The starting design was an antibody Fv against a bacterial ABM domain-containing protein, seated with VH over the target's N-terminal strand and neighbouring helices, and VL beside a surface loop. All structures and binding outcomes described here were computed, not measured.

Target sequence: MLSIRPLDPVVPIHQQLQCSESPVVLVNLFTVDQDDIPDLLRAWELDANWMKLRAGYISTQLHQAIGGSSMFLNYAVWESVERFREAFSHPDFANALGRYPSSALAMPHLFTKVAVPNICTV

Starting design, numbered sequentially along each chain: VH: QVQLVQSGAEVKKPGASVKVSCKASGYSFDDYRLNWMRQAPGQGLEWMGWILPFLGIPKYADKFQGRVTFTLDTSISTAYMELSRLRSDDTAVYYCAREVDRYTIKGYWGQGTLVTVSS VL: DVVMTQSPLSLPVTLGQPASISCRSSQSPLESKGNTLRHWYLQKPGQSPQLLIYKISNRASGVPDRFSGSGSGTDFTLKISRVEAEDVGVYYCMQEYEGILTFGQGTKLEIK

Backbone model:
Amino acid sequence: MLSIRPLDPVVPIHQQLQCSESPVVLVNLFTVDQDDIPDLLRAWELDANWMKLRAGYISTQLHQAIGGSSMFLNYAVWESVERFREAFSHPDFANALGRYPSSALAMPHLFTKVAVPNICTV
Amino acid sequence: QVQLVQSGAEVKKPGASVKVSCKASGYSFDDYRLNWMRQAPGQGLEWMGWILPFLGIPKYADKFQGRVTFTLDTSISTAYMELSRLRSDDTAVYYCAREVDRYTIKGYWGQGTLVTVSS
Amino acid sequence: DVVMTQSPLSLPVTLGQPASISCRSSQSPLESKGNTLRHWYLQKPGQSPQLLIYKISNRASGVPDRFSGSGSGTDFTLKISRVEAEDVGVYYCMQEYEGILTFGQGTKLEIK
């Protein structure tokens, strides 16, 4: 089963779920044993196929760490915190967690865009 | 030190509900699933389900689906198990247990809560 | 549903002698094992259960080395090389698969 730990232990994602931001970005970092990567990818595929059918889903992109690292980064966009919360509190999501290898750990966090003059816009 | 302290024994009538508490200390409450088990007198262990405090997501064993509810009060690091429409065969000791940490290989169980259902 | 079958259910043993308890999972041997966990617990008289063996063969913290676990396929075994008086109690195997936990029926170990 997938283990979940806060990416920010001071303001963990379950506290962020009280917010009303729109749109919102999920960053989810995975660690997994090297030999379990194929099982992680299979579990993530099933998880993502279910997630893309949820109301408020916009997009997802899984990234693999370079240089022989067994880390992964998921970058996903949702319409709002409310829609994200509804999907990730759904009873069927508990079943998805069970499909991951026991070495897998996820560290999720929610973000919004920030404008920095002359660099990036919202 | 890690501790799981459960609420005291309860006597209930058939058709009532019971709510057992499990207060955790000595570890990060949000980081581990909490399992609920029960053991009828002279019988084996039976898994009822778990709750993941980090997301507030419960998983219920099929046998208890529709009768059991797991809830949390994270401000006091406490989990609750509520069993409704009690029957005499729900008489058991109820346990909470933290999932095993894969690095330290330690398991922690509450002391158990006797629930007696009798008319 | 997965069923965990323990054998024997009652185990009288002479002090200092070995003991062996087996467990069989009804899980298909063709299913993925990457998300399957198998453990052993001891419930001493009047106590809560305690973890003995994690993930087939790894002793829990503080468990004496006279306890060992092994397994292949859907079968796994707990062995006690020399039974001591403190080993009395009920032994349970347990499997977790896809977030579902299943206990065996228990094996009552007694000193005869």

CDR-H2 supplied a hydrophobic face, with VH W50, F54, L55 and I57 covering a target patch that included M1, I4, I13 and F93. CDR-H1 met target R5 and H14, while CDR-H3 and CDR-L1 reached the loop carrying target S102.

## Mutant 1: VL L37T/E96F

VL L37 rested against target S102, and VL E96 grazed target M1. Swapping both gave a predicted loss. The phenylalanine settled onto M1, but the threonine scarcely reached S102, and VH contacts with target H14 and F93 disappeared, possibly outweighing the added packing.

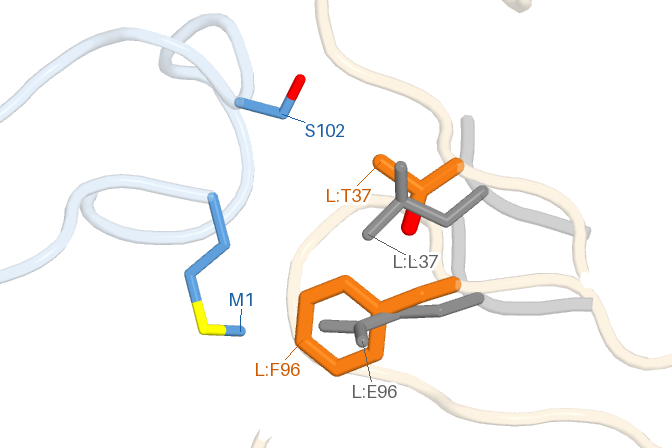
VL L37T/E96F near target M1 and S102, with old side chains gray, new ones orange and target residues blue. In every panel, a dashed line is a polar contact in that particular model; the text counts only contacts that most of the models share.

## Mutant 2: VH Y103H, VL E98L

VH Y103 had no stable partner, while VL E98 lay against target G98. Predicted affinity rose, and this became the current lead. The leucine packed against target R99 and VL S32 gained a hydrogen bond to target D39, though the histidine made no lasting contact. Leucine may suit the arginine's aliphatic stem, but neither swap can take sole credit.

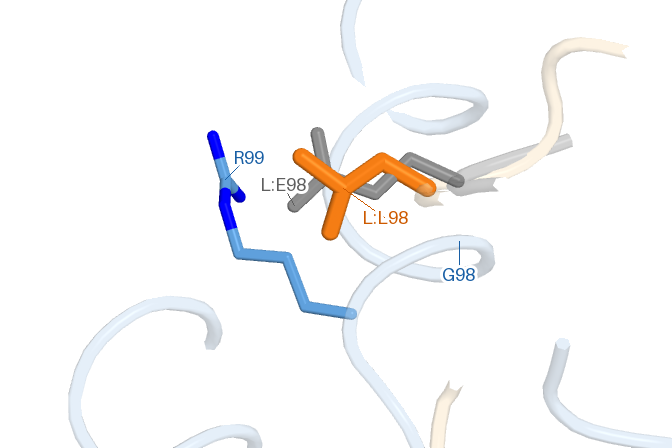
VL E98L beside target G98 and R99.

## Mutant 3: VH R102S

In the current lead, VH R102 formed a salt bridge with target D33 and hydrogen-bonded to the backbone of target S103. The mutant underperformed in silico. Serine kept neither interaction, presumably lacking both the reach and the charge.

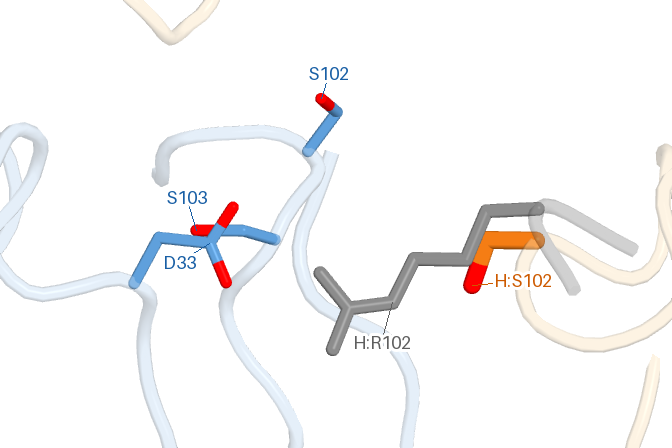
VH R102S with target D33, S102 and S103.

## Mutant 4: VH D31Q, VL L98H

VH D31 held target R5 through a backbone hydrogen bond and a salt bridge, and VL L98 leaned on target R99. Together the swaps were expected to reduce affinity. Glutamine kept the backbone bond and added target P6, while histidine touched target G98 and R99. The lost salt bridge, a more polar VL 98, or both could be responsible.

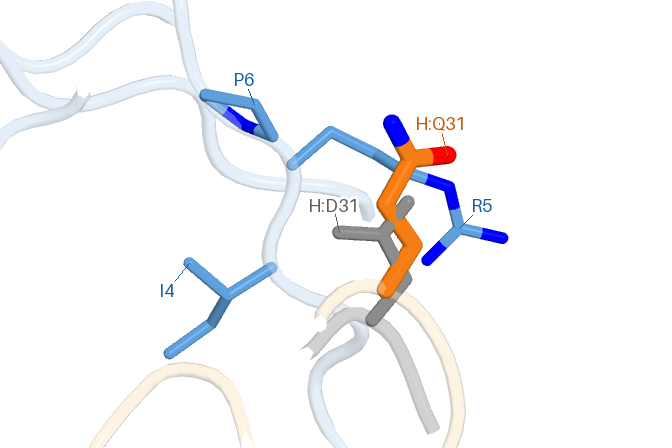
VH D31Q alongside target I4, R5 and P6.

## Mutant 5: VH F54H, VL E96S

VH F54 sat among target I4, R5, P6 and I13, whereas VL E96 only brushed target M1. Predicted affinity fell. Histidine retained most of those neighbours and serine stayed marginal, but the salt bridge from VH D31 to target R5 was lost. A polar ring probably suits this largely hydrophobic patch poorly, although the VL swap may have contributed.

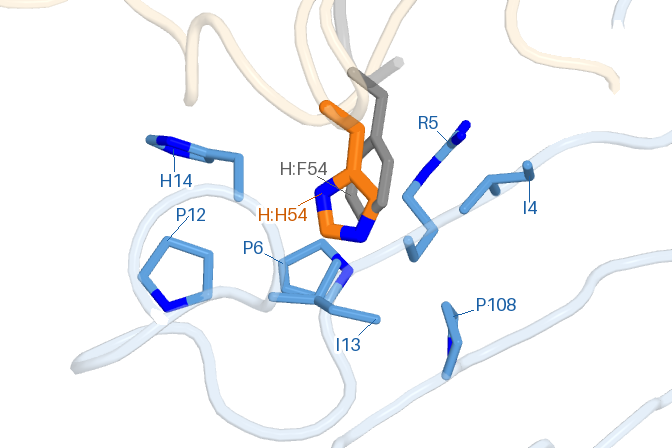
VH F54H among target residues including I4, P6 and I13.

## Mutant 6: VH D31E/R102T

These swaps replaced the salt-bridge partners of target R5 and D33, respectively. The result was a predicted loss. Glutamate preserved the bridge to R5, while threonine made no sustained contact. Given mutant 3, removing the arginine was the likelier cause.

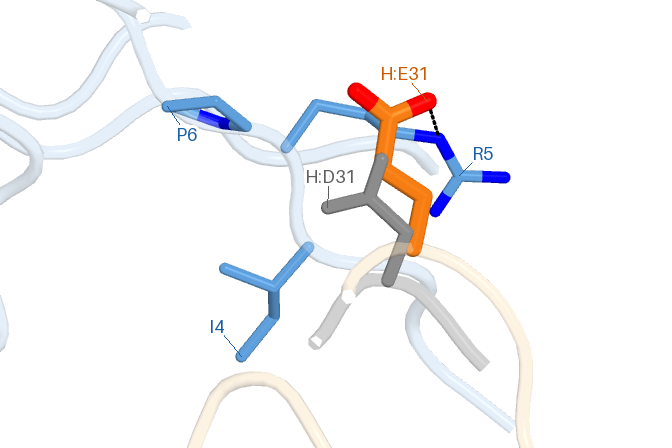
VH D31E next to target I4, R5 and P6.

## Mutant 7: VH W50S, VL K33R

VH W50 spanned target M1 and A94, and VL K33 just reached target D39. Predicted affinity fell sharply, and the complex could not be modelled reliably, leaving no contacts to interpret. Losing a large aromatic surface seems more disruptive than exchanging two basic residues, but neither swap was tested alone.

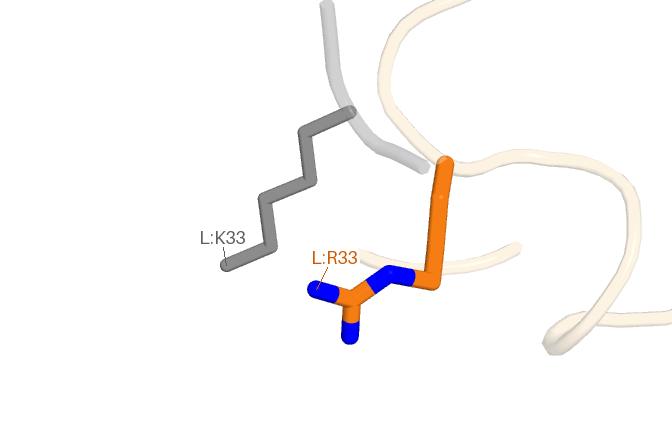
VL K33R, with no target residue near enough to draw.

## Mutant 8: VH R33H, VL G34K

VH R33 lay against target M1, and the backbone of VL G34 hydrogen-bonded to target D39 and S102. This pair underperformed the current lead in silico. Histidine still met M1, but lysine made neither backbone bond, and target R5 switched its salt bridge from VH D31 to VH D101. Glycine may permit a close approach that a long side chain prevents.

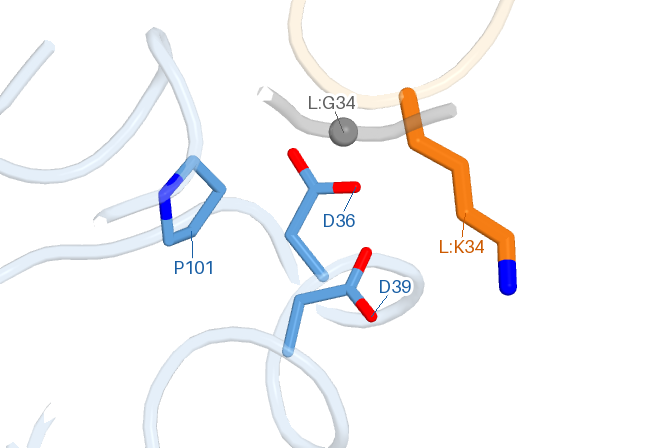
VL G34K near target D36, D39 and P101.

## Mutant 9: VH R33K, VL L98N

The outgoing arginine and leucine contacted target M1 and R99, respectively. Replacing them was expected to reduce affinity. Lysine stayed on M1, but asparagine only skimmed target G98 and R99. That fits a preference for hydrophobic packing at VL 98, without separating it from the VH swap.

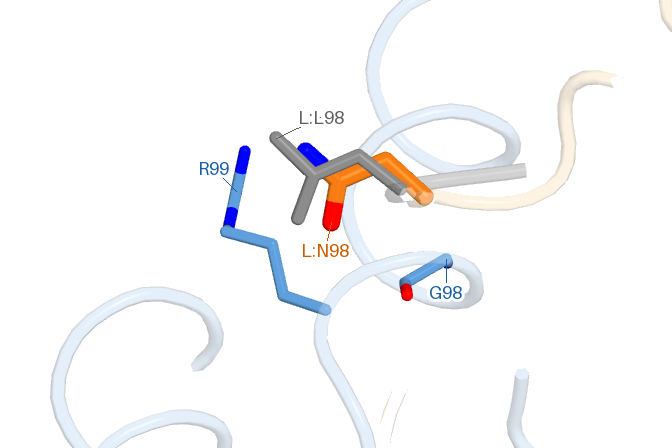
VL L98N with target G98 and R99.

## Mutant 10: VH R33K

Here VH R33, the neighbour of target M1, was swapped alone. Predicted affinity fell. Lysine kept the charge and the M1 contact, yet VH D31 lost its salt bridge, and VH L55 and I57 let go of target F93 and S89. Arginine might help position the surrounding loops, though the contacts leave the cause uncertain.

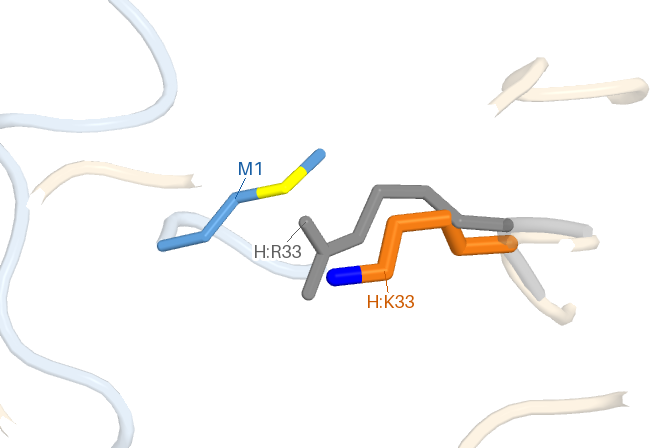
VH R33K beside target M1.

## Mutant 11: VH F54L

The ring of VH F54 covered target I4, R5, P6 and I13. Leucine brought a predicted gain and was carried forward. It touched the same residues, while VH D30 picked up target P6. The contacts lost in mutant 10 vanished here too, so those losses alone explain neither result. Perhaps a branched aliphatic side chain simply fits this patch better than a ring.

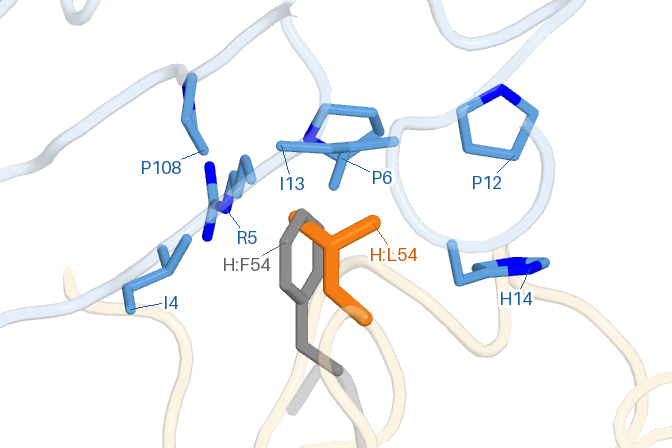
VH F54L amid target residues including I4, R5, P6 and I13.

## Mutant 12: VH L52V/K106I

VH L52 made only glancing contact with target M1, I4 and L97, and VH K106 had no consistent partner. The mutant outperformed the current lead in silico and replaced it. Valine packed against target I4, VH W50 reached target L97, and VH R33 and D101 gained hydrogen bonds to target L2 and R5, respectively. The smaller valine may have let VH seat more closely. Isoleucine stayed unengaged but could have acted indirectly.

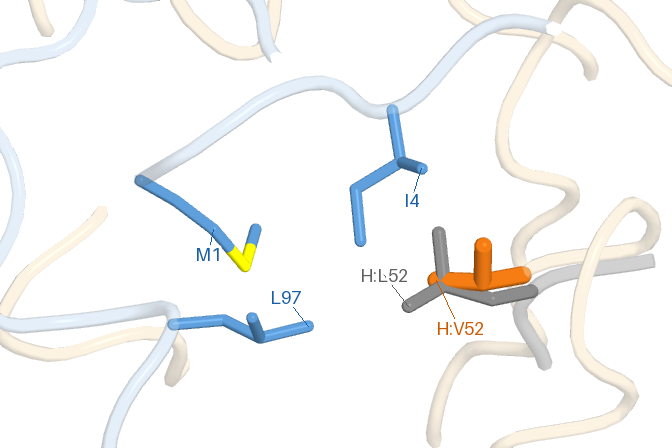
VH L52V with target M1, I4 and L97.

## Mutant 13: VH L55T, VL L37N

VH L55 nestled among target I4, I13 and F88, while VL L37 touched target S102. Making both polar produced a predicted loss. Asparagine hydrogen-bonded to S102, but threonine gave up I13, and VH I57 lost F88. The new bond probably could not repay the thinner hydrophobic packing.

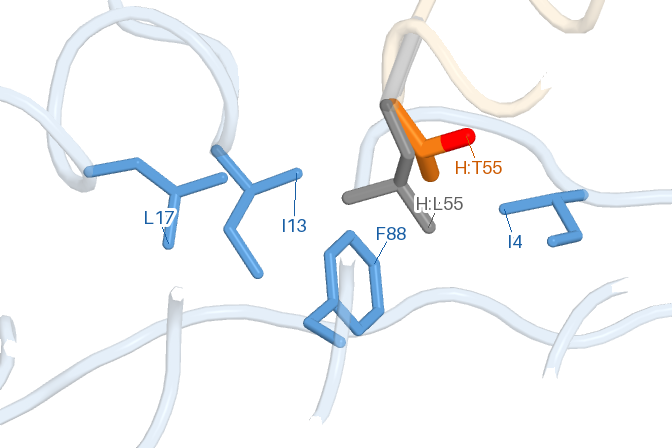
VH L55T among target I4, I13, L17 and F88.

## Mutant 14: VH H103T

In the current lead, VH H103 hydrogen-bonded to target S102 and lay against target S102 and S103. With threonine, predicted affinity fell. The shorter side chain hardly reached the loop, a plausible cause, and VL E96 also lost its hold on target M1.

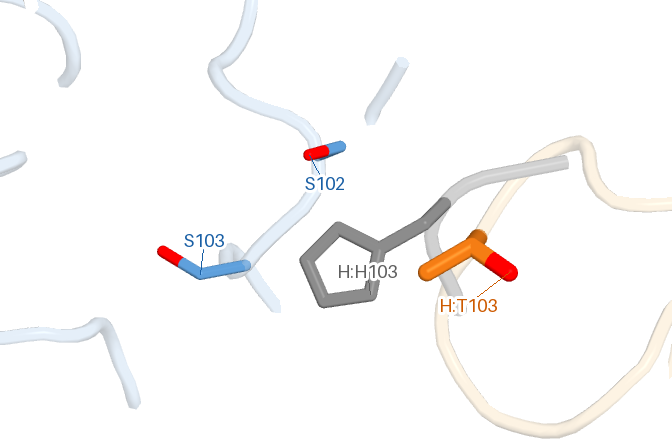
VH H103T beside target S102 and S103.

## What the predictions favor

The best design was mutant 12, carrying VH L52V/F54L/Y103H/K106I and VL E98L. It showed a large predicted gain over the start, with a confidently modelled interface.

Final design: VH: QVQLVQSGAEVKKPGASVKVSCKASGYSFDDYRLNWMRQAPGQGLEWMGWIVPLLGIPKYADKFQGRVTFTLDTSISTAYMELSRLRSDDTAVYYCAREVDRHTIIGYWGQGTLVTVSS VL: DVVMTQSPLSLPVTLGQPASISCRSSQSPLESKGNTLRHWYLQKPGQSPQLLIYKISNRASGVPDRFSGSGSGTDFTLKISRVEAEDVGVYYCMQEYLGILTFGQGTKLEIK

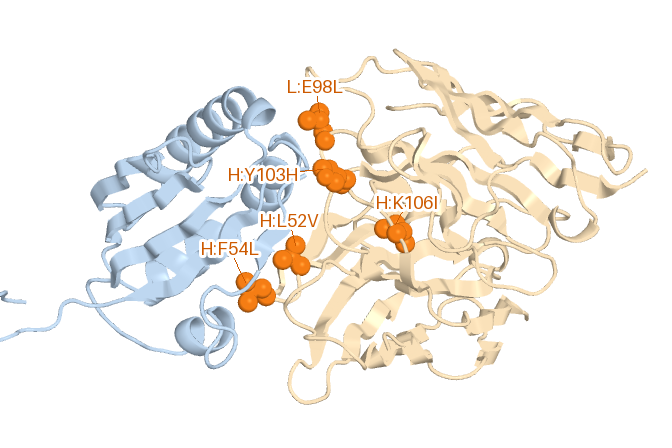
The final complex, with the target pale blue, the binder pale orange and side chains that differ from the start as orange spheres.

The predictions favored a hydrophobic CDR-H2 over target M1, I4, I13, F88 and F93: tryptophan at VH 50, then aliphatic V52, L54, L55 and I57. Fit appeared to matter more than bulk. Around that core, they favored VH D31 beside target R5, VH R33 on target M1, and VH R102 and H103 along the target's serine loop. In VL, the preference for G34, L37 and L98 rested on paired swaps and is less certain.

The changes to avoid, on these predictions, are polar replacements in the hydrophobic core, short side chains at VH 102 or 103, and even the seemingly conservative lysine at VH 33.